Side-chain replacements in an antibody Fv designed against a Paenibacillaceae protein

The target is the PBSX phage terminase small subunit-like N-terminal domain-containing protein from Paenibacillaceae.

Target sequence: MPRDRSTNRSAALKLWLKSGREMKLTEIADVLGTIASLIRKWKFVDKWDEIPLKRPRGAPGTTSDLSSIGTS

Starting Fv, with each chain numbered sequentially: VH: EVQLVESGGGLVQPGGSLRLSCAASGFTSEYSEINWVRQAPGKGLEWVGFIIIMESTVTTEYSTSVKGRFTISRDNSKNTLYLQMNSLRAEDTAVYYCARIEFESNEVFWGQGTLVTVSS VL: DIQMTQSPSSLSASVGDRVTITCRASSSWIDPHWYQQKPGKAPKLLIYDTSKLQSGVPSRFSGSGSGTDYTLTISSLQPEDFATYYCQQDEEPPFTFGQGTKLEIK

Backbone model:
């Protein structure tokens, strides 16, 4: 039975974090039986590179007051 | 049958505006990634931007050459995507393609292109 | 932004030749894609994720590479292969293309 898209989205992030952010996205795709292009888009859309390594303590929106969309 | 059709191209003066359409038919996936790619006459392909729709998440991004001037949007029916082009410059002259990635098959579908000419 | 640099810019070859086109990325391990484009037509995906052959593409096309350096190979050039070839990355936006390699009949 194929995993649903929501389950794979979660699992992809977990694998990547567990690997210390070093596992190749093509390797994650192979493990989950899905397409690497989709993993790359999940990484961008879900902002994987912005996830802190430890849970931040009450730091709402501080990185982009700053402007989270950048140019404005 | 799966099909993408661009329309709305034409001649426009510098500083003007134009809206391109990308009409999609035959697609059934709830996940969509549609890219706009342009090609100036006799030149290479240039990525313009995308819209990615994943369940409740809608994400757009643009190349630096068009950011702030171009906006990708969709209609309420989700059948048609738009590229709103403002503050047009001569260097925006190109054939504009929309291209959709099918995540289940890794196929990429392209429209036929629509020509935009920005000239006085 | 990840830059994609192709070489050569143009290439003349004969039917039956083995042809190699290269693409260098400014960032490592990006698993790029290869497109073919004929005049007046939209691009066609040939190879995705460095080496995976797209459905319906002849097996004379192959891709390889690692690190920053990637190649598209046509093992025995056919008349219909005269076209312009582009590499592209979708590791991160902007999804940049190489400048193209025009393959012409000798």
């Amino acid at each position: 039975m194929p995993r649903d898209r929501s389950t794979n989205r979660s699992a992809a992030l977990k694998l990547w974090l567990k690997s210390g952010r070093e596992m190749k996205l093509t390797e994650i795709a192979d493990v989950l039986g899905t397409i690497a292009s989709l993993i790359r888009k999940w990484k961008f859309v879900d902002k994987w590179d912005e996830i802190p390594l430890k849970r931040p303590r009450g730091a709402p929106g501080t990185t982009s007051d700053l402007s989270s969309i950048g140019t404005s | 049958e799966v099909q993408l059709v661009e329309s709305g191209g034409g001649l426009v003066q510098p500083g003007g505006s134009l809206r391109l359409s990308c009409a999609a038919s035959g697609f059934t996936s709830e996940y969509s990634e549609i890219n706009w790619v342009r090609q100036a006459p006799g030149k290479g392909l240039e990525w313009v931007g995308f819209i990615i729709i994943m369940e409740s998440t809608v994400t757009t991004e643009y190349s630096t050459s068009v950011k702030g001037r171009f906006t990708i949007s969709r209609d309420n029916s989700k059948n048609t995507l738009y590229l709103q082009m403002n503050s047009l410059r001569a260097e925006d002259t190109a054939v504009y393609y929309c291209a959709r990635i099918e995540f289940e098959s890794n196929e990429v579908f392209w429209g036929q292109g629509t020509l935009v000419t920005v000239s006085s | 932004d990840i830059q994609m640099t192709q070489s050569p810019s143009s290439l003349s070859a004969s039917v039956g030749d083995r042809v190699t086109i290269t693409c260098r990325a400014s960032s490592s391990w990006i698993d790029p894609h290869w497109y073919q484009q004929k005049p007046g037509k939209a691009p066609k995906l040939l190879i995705y994720d460095t080496s995976k052959l797209q459905s319906g593409v002849p097996s004379r096309f192959s891709g390889s590479g690692s690190g920053t350096d990637y190649t598209l190979t046509i093992s025995s050039l056919q008349p219909e292969d005269f076209a312009t070839y582009y590499c592209q990355q979708d590791e991160e936006p902007p999804f940049t293309f190489g400048q193209g390699t025009k393959l012409e009949i000798k």

All structures and binding effects described here are inferred by computation, and none has been measured.

Heavy-chain Ser29Arg + light-chain Asp31Leu + His33Tyr is predicted to bind far more weakly than the starting design. Arg29 finds no stable partner, Leu31 moves from target Thr26 to Leu25 and Ala36, and Tyr33 rests on target Ser37. Meanwhile heavy-chain Tyr31 loses its hold on target Arg9 and Trp42, which may outweigh the new packing.

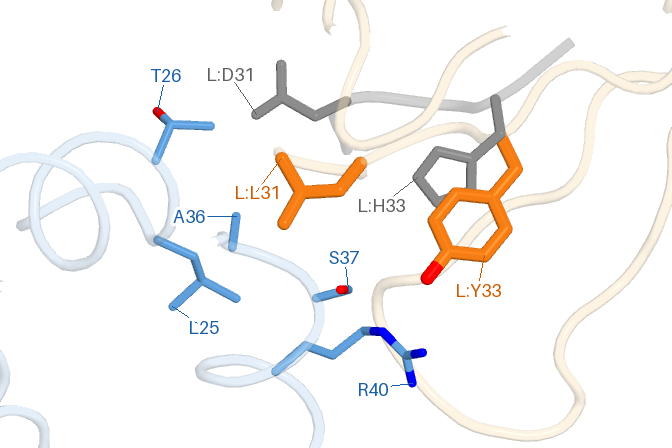
Light-chain Asp31Leu + His33Tyr near target Leu25, Thr26, Ala36, Ser37 and Arg40, with old side chains gray, new ones orange and target residues blue. These views use one predicted model apiece and draw its polar contacts as dashes; the text goes by what most predictions agree on, which may be fewer bonds.

With heavy-chain Tyr31Ala + Asn106Tyr, predicted affinity falls sharply. Tyr31, in CDR-H1, lies against target Arg5, Leu38 and Trp42 and hydrogen-bonds to Arg9, whereas alanine keeps none of these contacts. Tyr106 adds target Ser37 to the existing contact with Ile35, apparently too little to replace the lost ring.

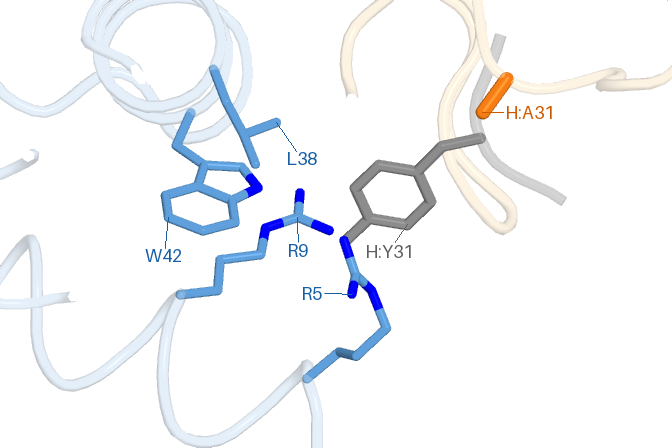
Heavy-chain Tyr31Ala with target Arg5, Arg9, Leu38 and Trp42.

Heavy-chain Ile101Ser + Asn106Thr is expected to be a stronger binder and becomes the best design so far, so both replacements are carried forward. Each CDR-H3 position actually touches the target less: Ser101 gives up faint contacts with target Ser37 and Lys41, and Thr106 only grazes Ile35. The benefit may be indirect, since heavy-chain Phe103 now reaches target Ser37 and light-chain Glu91 forms a salt bridge with target Arg40.

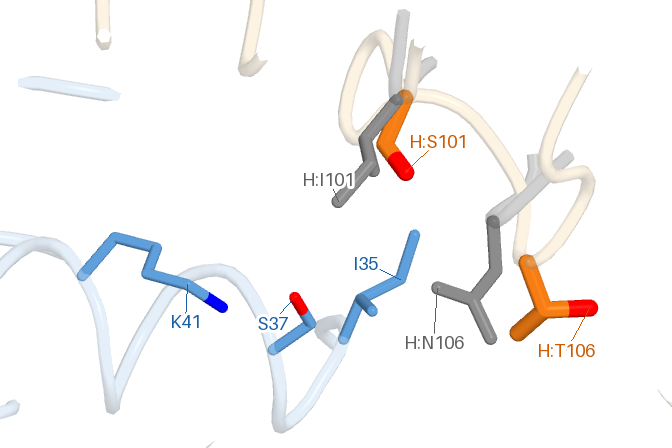
Heavy-chain Ile101Ser + Asn106Thr with target Ile35, Ser37 and Lys41.

Heavy-chain Glu55Asp + light-chain Glu91Asp + Glu92Asn leaves predicted affinity essentially unchanged and is not adopted. Position 55 has no lasting contact in either form, and Asn92 merely brushes target Phe44. The shorter Asp91 loses the salt bridge to target Arg40, which suggests that this pairing is dispensable.

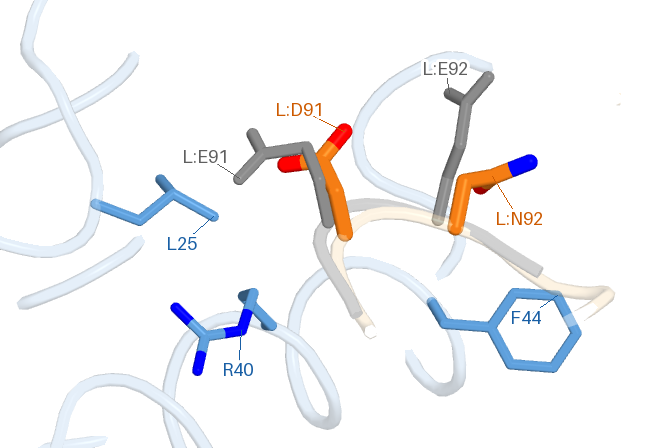
Light-chain Glu91Asp + Glu92Asn with target Leu25, Arg40 and Phe44.

The mutant heavy-chain Tyr31Glu + Glu104Asp + light-chain Glu91Gly is predicted to bind much more weakly than the best design so far. Glu31 pairs with target Arg5 but abandons the tyrosine's broad packing, while Asp104 and Gly91 lose their salt bridges to target Arg5 and Arg40, respectively. The Fv shifts, drawing heavy-chain Thr59 and Glu61 off target Phe44. A complementary charge seems a poor substitute for the ring.

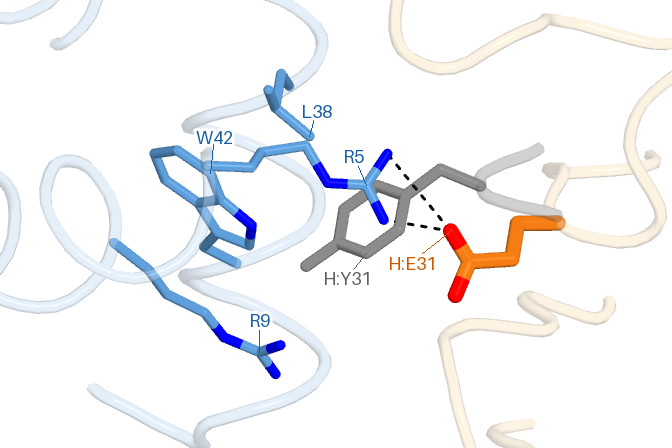
Heavy-chain Tyr31Glu with target Arg5, Arg9, Leu38 and Trp42.

Predicted affinity falls with heavy-chain Tyr31Phe + light-chain Lys52Arg. Arg52 preserves the salt bridge to target Asp30, but Phe31 makes no sustained contact and the Fv settles in a different position. Phenylalanine lacks only the hydroxyl, so the hydrogen bond to target Arg9 may help seat the tyrosine, although the two replacements are not tested separately.

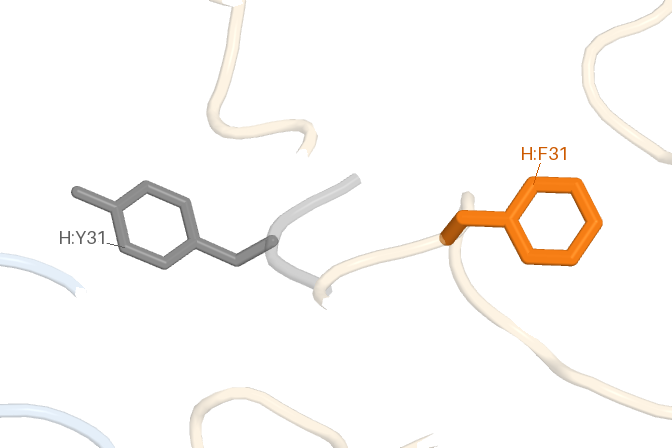
Heavy-chain Tyr31Phe, with the old binder overlaid on the new pose and no target residue near enough to draw.

Heavy-chain Tyr31Asp + Phe103Met + light-chain Asp49Ile is expected to be a much weaker binder. Asp31 retains only a glancing contact with target Arg5, and Met103 keeps target Leu38 and Lys41 but loses Ser37. Ile49, in CDR-L2, still meets target Thr26 but has no charge to pair with Arg40. The pose moves, and any of these losses could contribute.

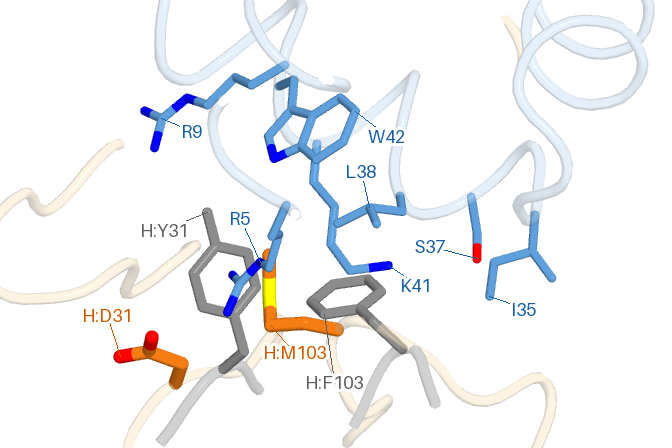
Heavy-chain Tyr31Asp + Phe103Met with target Arg5, Arg9, Ile35, Ser37, Leu38, Lys41 and Trp42.

For heavy-chain Ser105Thr + Thr106Leu + light-chain Asp90Ser, predicted affinity drops steeply. Thr105 stays at the margin of target Ile35, and Leu106 packs against it. In CDR-L3, Asp90 bridges target Arg40 and Lys41 and hydrogen-bonds to Ser37, whereas serine scarcely reaches Arg40. Removing an acid from between two positive charges is a plausible cause.

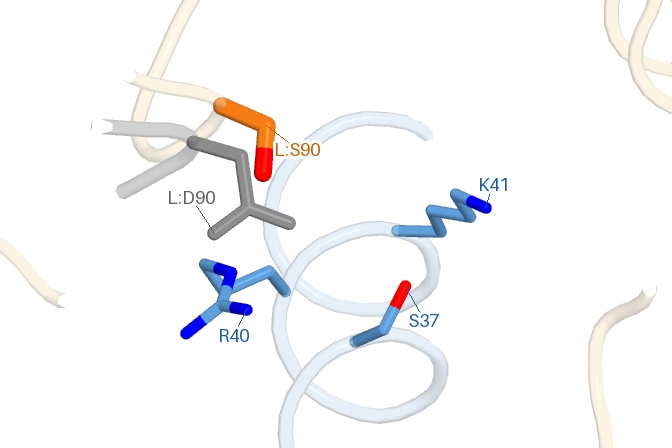
Light-chain Asp90Ser with target Ser37, Arg40 and Lys41.

Light-chain Glu91Arg + Glu92Asn + Pro93Leu is predicted to bind more tightly, and all three replacements are kept in the new best design so far. Arg91 trades the salt bridge to target Arg40 for packing on Leu25 and a backbone hydrogen bond with Lys43. Asn92 sits at the edge of the interface, and Leu93 takes over the proline's contact with target Phe44. The Fv repositions so that heavy-chain Glu33 pairs with target Arg40 and heavy-chain Ser101 hydrogen-bonds to target Arg40 and Lys41. This polar network may compensate for heavy-chain Tyr31 leaving target Arg9, Leu38 and Trp42.

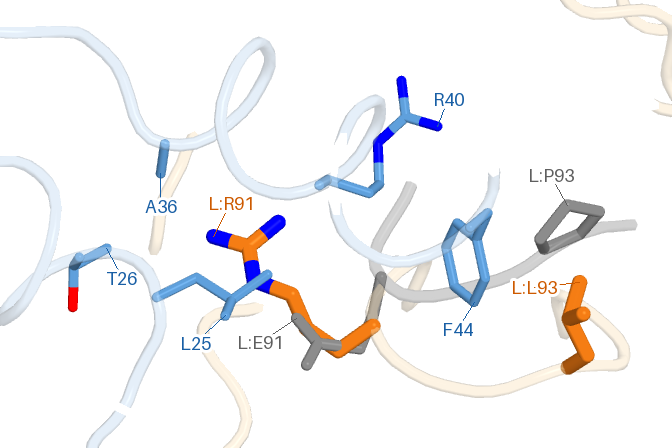
Light-chain Glu91Arg + Pro93Leu with target Leu25, Thr26, Ala36, Arg40 and Phe44.

Heavy-chain Glu104Gly + light-chain Trp29Ser lowers predicted affinity greatly relative to this new design. Glu104 rests on target Pro2 and Trp29 on target Lys24, and neither small substitute maintains a contact. The pose changes, and heavy-chain Ser101 loses its bond to target Arg40, so these outer contacts may steady the centre.

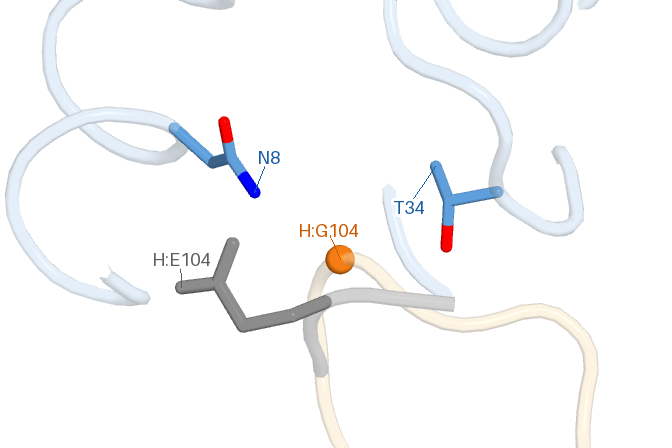
Heavy-chain Glu104Gly near target Asn8 and Thr34, with the old binder overlaid on the new pose.

A far weaker binder is expected from heavy-chain Ile52Leu + light-chain Asp90Glu + Phe95Tyr. Leu52 adds target Phe44 to its contact with Val45, Glu90 bridges both target Arg40 and Lys41, and Tyr95 leaves target Phe44 to hydrogen-bond with Lys41. However, the Fv shifts, heavy-chain Glu33 loses target Arg40, and heavy-chain Ser101 loses both hydrogen bonds. The new partners appear to displace a more favorable network.

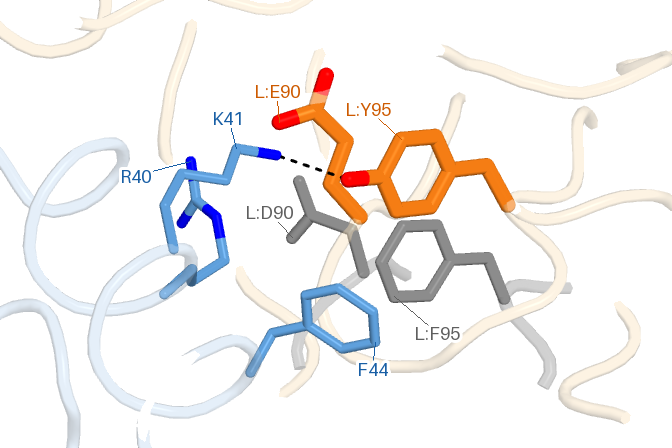
Light-chain Asp90Glu + Phe95Tyr with target Arg40, Lys41 and Phe44.

Heavy-chain Glu104Gln + light-chain Asp49Asn + Leu93Trp is predicted to bind far more weakly. The original residues touch target Pro2, Thr26 and Phe44, respectively, but the mutant cannot be placed reliably, so its contacts are unknown. Removing two acids opposite a basic surface could be responsible, as could the bulk of tryptophan.

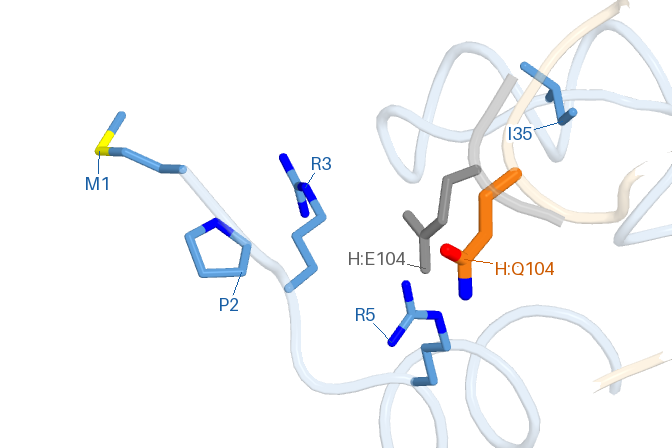
Heavy-chain Glu104Gln with target Met1, Pro2, Arg3, Arg5 and Ile35.

With heavy-chain Met54Gln + light-chain Arg91Trp + Asn92Trp, predicted affinity falls a long way. Glutamine puts a polar group where CDR-H2 methionine covers target Trp42 and Val45, and two large rings enter the loop facing target Leu25 and Lys43. No dependable binding mode emerges, so lost hydrophobic packing and crowding remain conjectures.

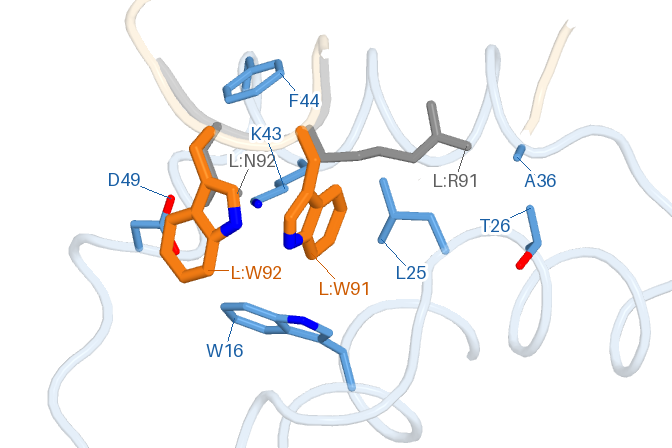
Light-chain Arg91Trp + Asn92Trp, overlaid on the earlier design's pose, with target Trp16, Leu25, Thr26, Ala36, Lys43, Phe44 and Asp49.

Heavy-chain Thr106Leu + light-chain Leu93Phe is expected to be a much weaker binder. Both replacements enlarge side chains already in contact, Thr106 with target Ile35 and Leu93 with target Phe44. Space may be limited, but the modelled complex is too uncertain for contacts to explain the result.

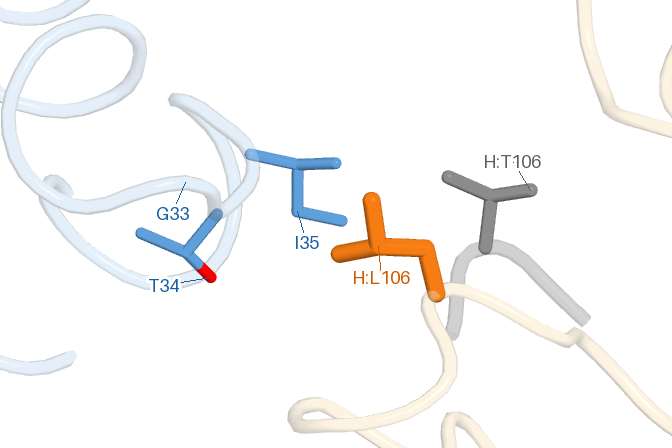
Heavy-chain Thr106Leu with target Gly33, Thr34 and Ile35.

Predicted affinity falls markedly with heavy-chain Glu104Trp + light-chain Asp90Trp. Trp104 moves from target Pro2 to Arg3 and Leu38, while Trp90 lies against target Arg40 without the salt bridge. As the Fv shifts, hydrogen bonds from heavy-chain Ser101 to target Arg40 and from heavy-chain Glu102 to target Lys41 disappear. Aromatic packing apparently does not repay these polar losses.

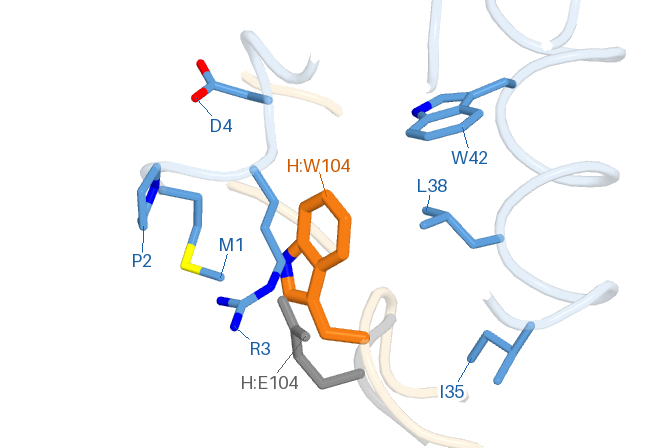
Heavy-chain Glu104Trp with target Met1, Pro2, Arg3, Asp4, Ile35, Leu38 and Trp42.

The best design overall is heavy-chain Ile101Ser + Asn106Thr + light-chain Glu91Arg + Glu92Asn + Pro93Leu. It is predicted to bind more tightly than the starting design, with a confidently modelled interface.

Final sequence: VH: EVQLVESGGGLVQPGGSLRLSCAASGFTSEYSEINWVRQAPGKGLEWVGFIIIMESTVTTEYSTSVKGRFTISRDNSKNTLYLQMNSLRAEDTAVYYCARSEFESTEVFWGQGTLVTVSS VL: DIQMTQSPSSLSASVGDRVTITCRASSSWIDPHWYQQKPGKAPKLLIYDTSKLQSGVPSRFSGSGSGTDYTLTISSLQPEDFATYYCQQDRNLPFTFGQGTKLEIK

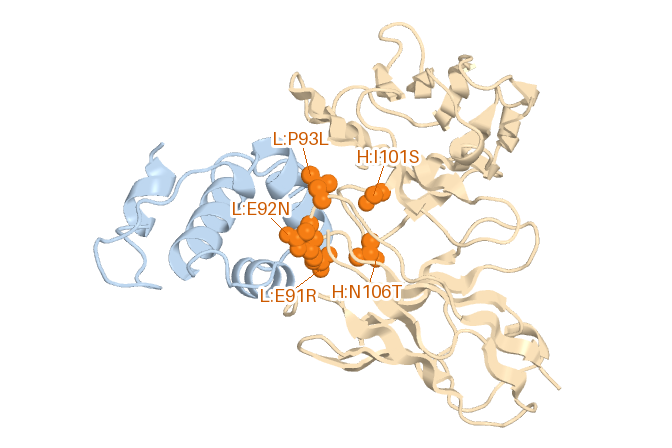
The final complex, with the target pale blue, the binder pale orange and side chains differing from the start as orange spheres.

The predictions favor a binder that surrounds target Arg40 and Lys41 with acids and small hydrogen-bonding groups, here heavy-chain Glu33 and Ser101 and light-chain Asp90. Hydrophobic side chains cover the rest of that helix: heavy-chain Phe103 on target Leu38, heavy-chain Ile52 and Met54 on the target Trp42 and Val45 patch, and heavy-chain Phe50 with light-chain Leu93 and Phe95 on target Phe44. At the rim, the favored design has light-chain Trp29 on target Lys24, light-chain Arg91 on target Leu25, and a compact heavy-chain Thr106 on target Ile35.

Because replacements are always tested in groups, single-position preferences are tentative. The predictions argue against replacing heavy-chain Tyr31 or Glu104 or light-chain Asp49 or Asp90, against adding aromatic bulk to CDR-L3, and against gaining contacts at the expense of the network around target Arg40 and Lys41.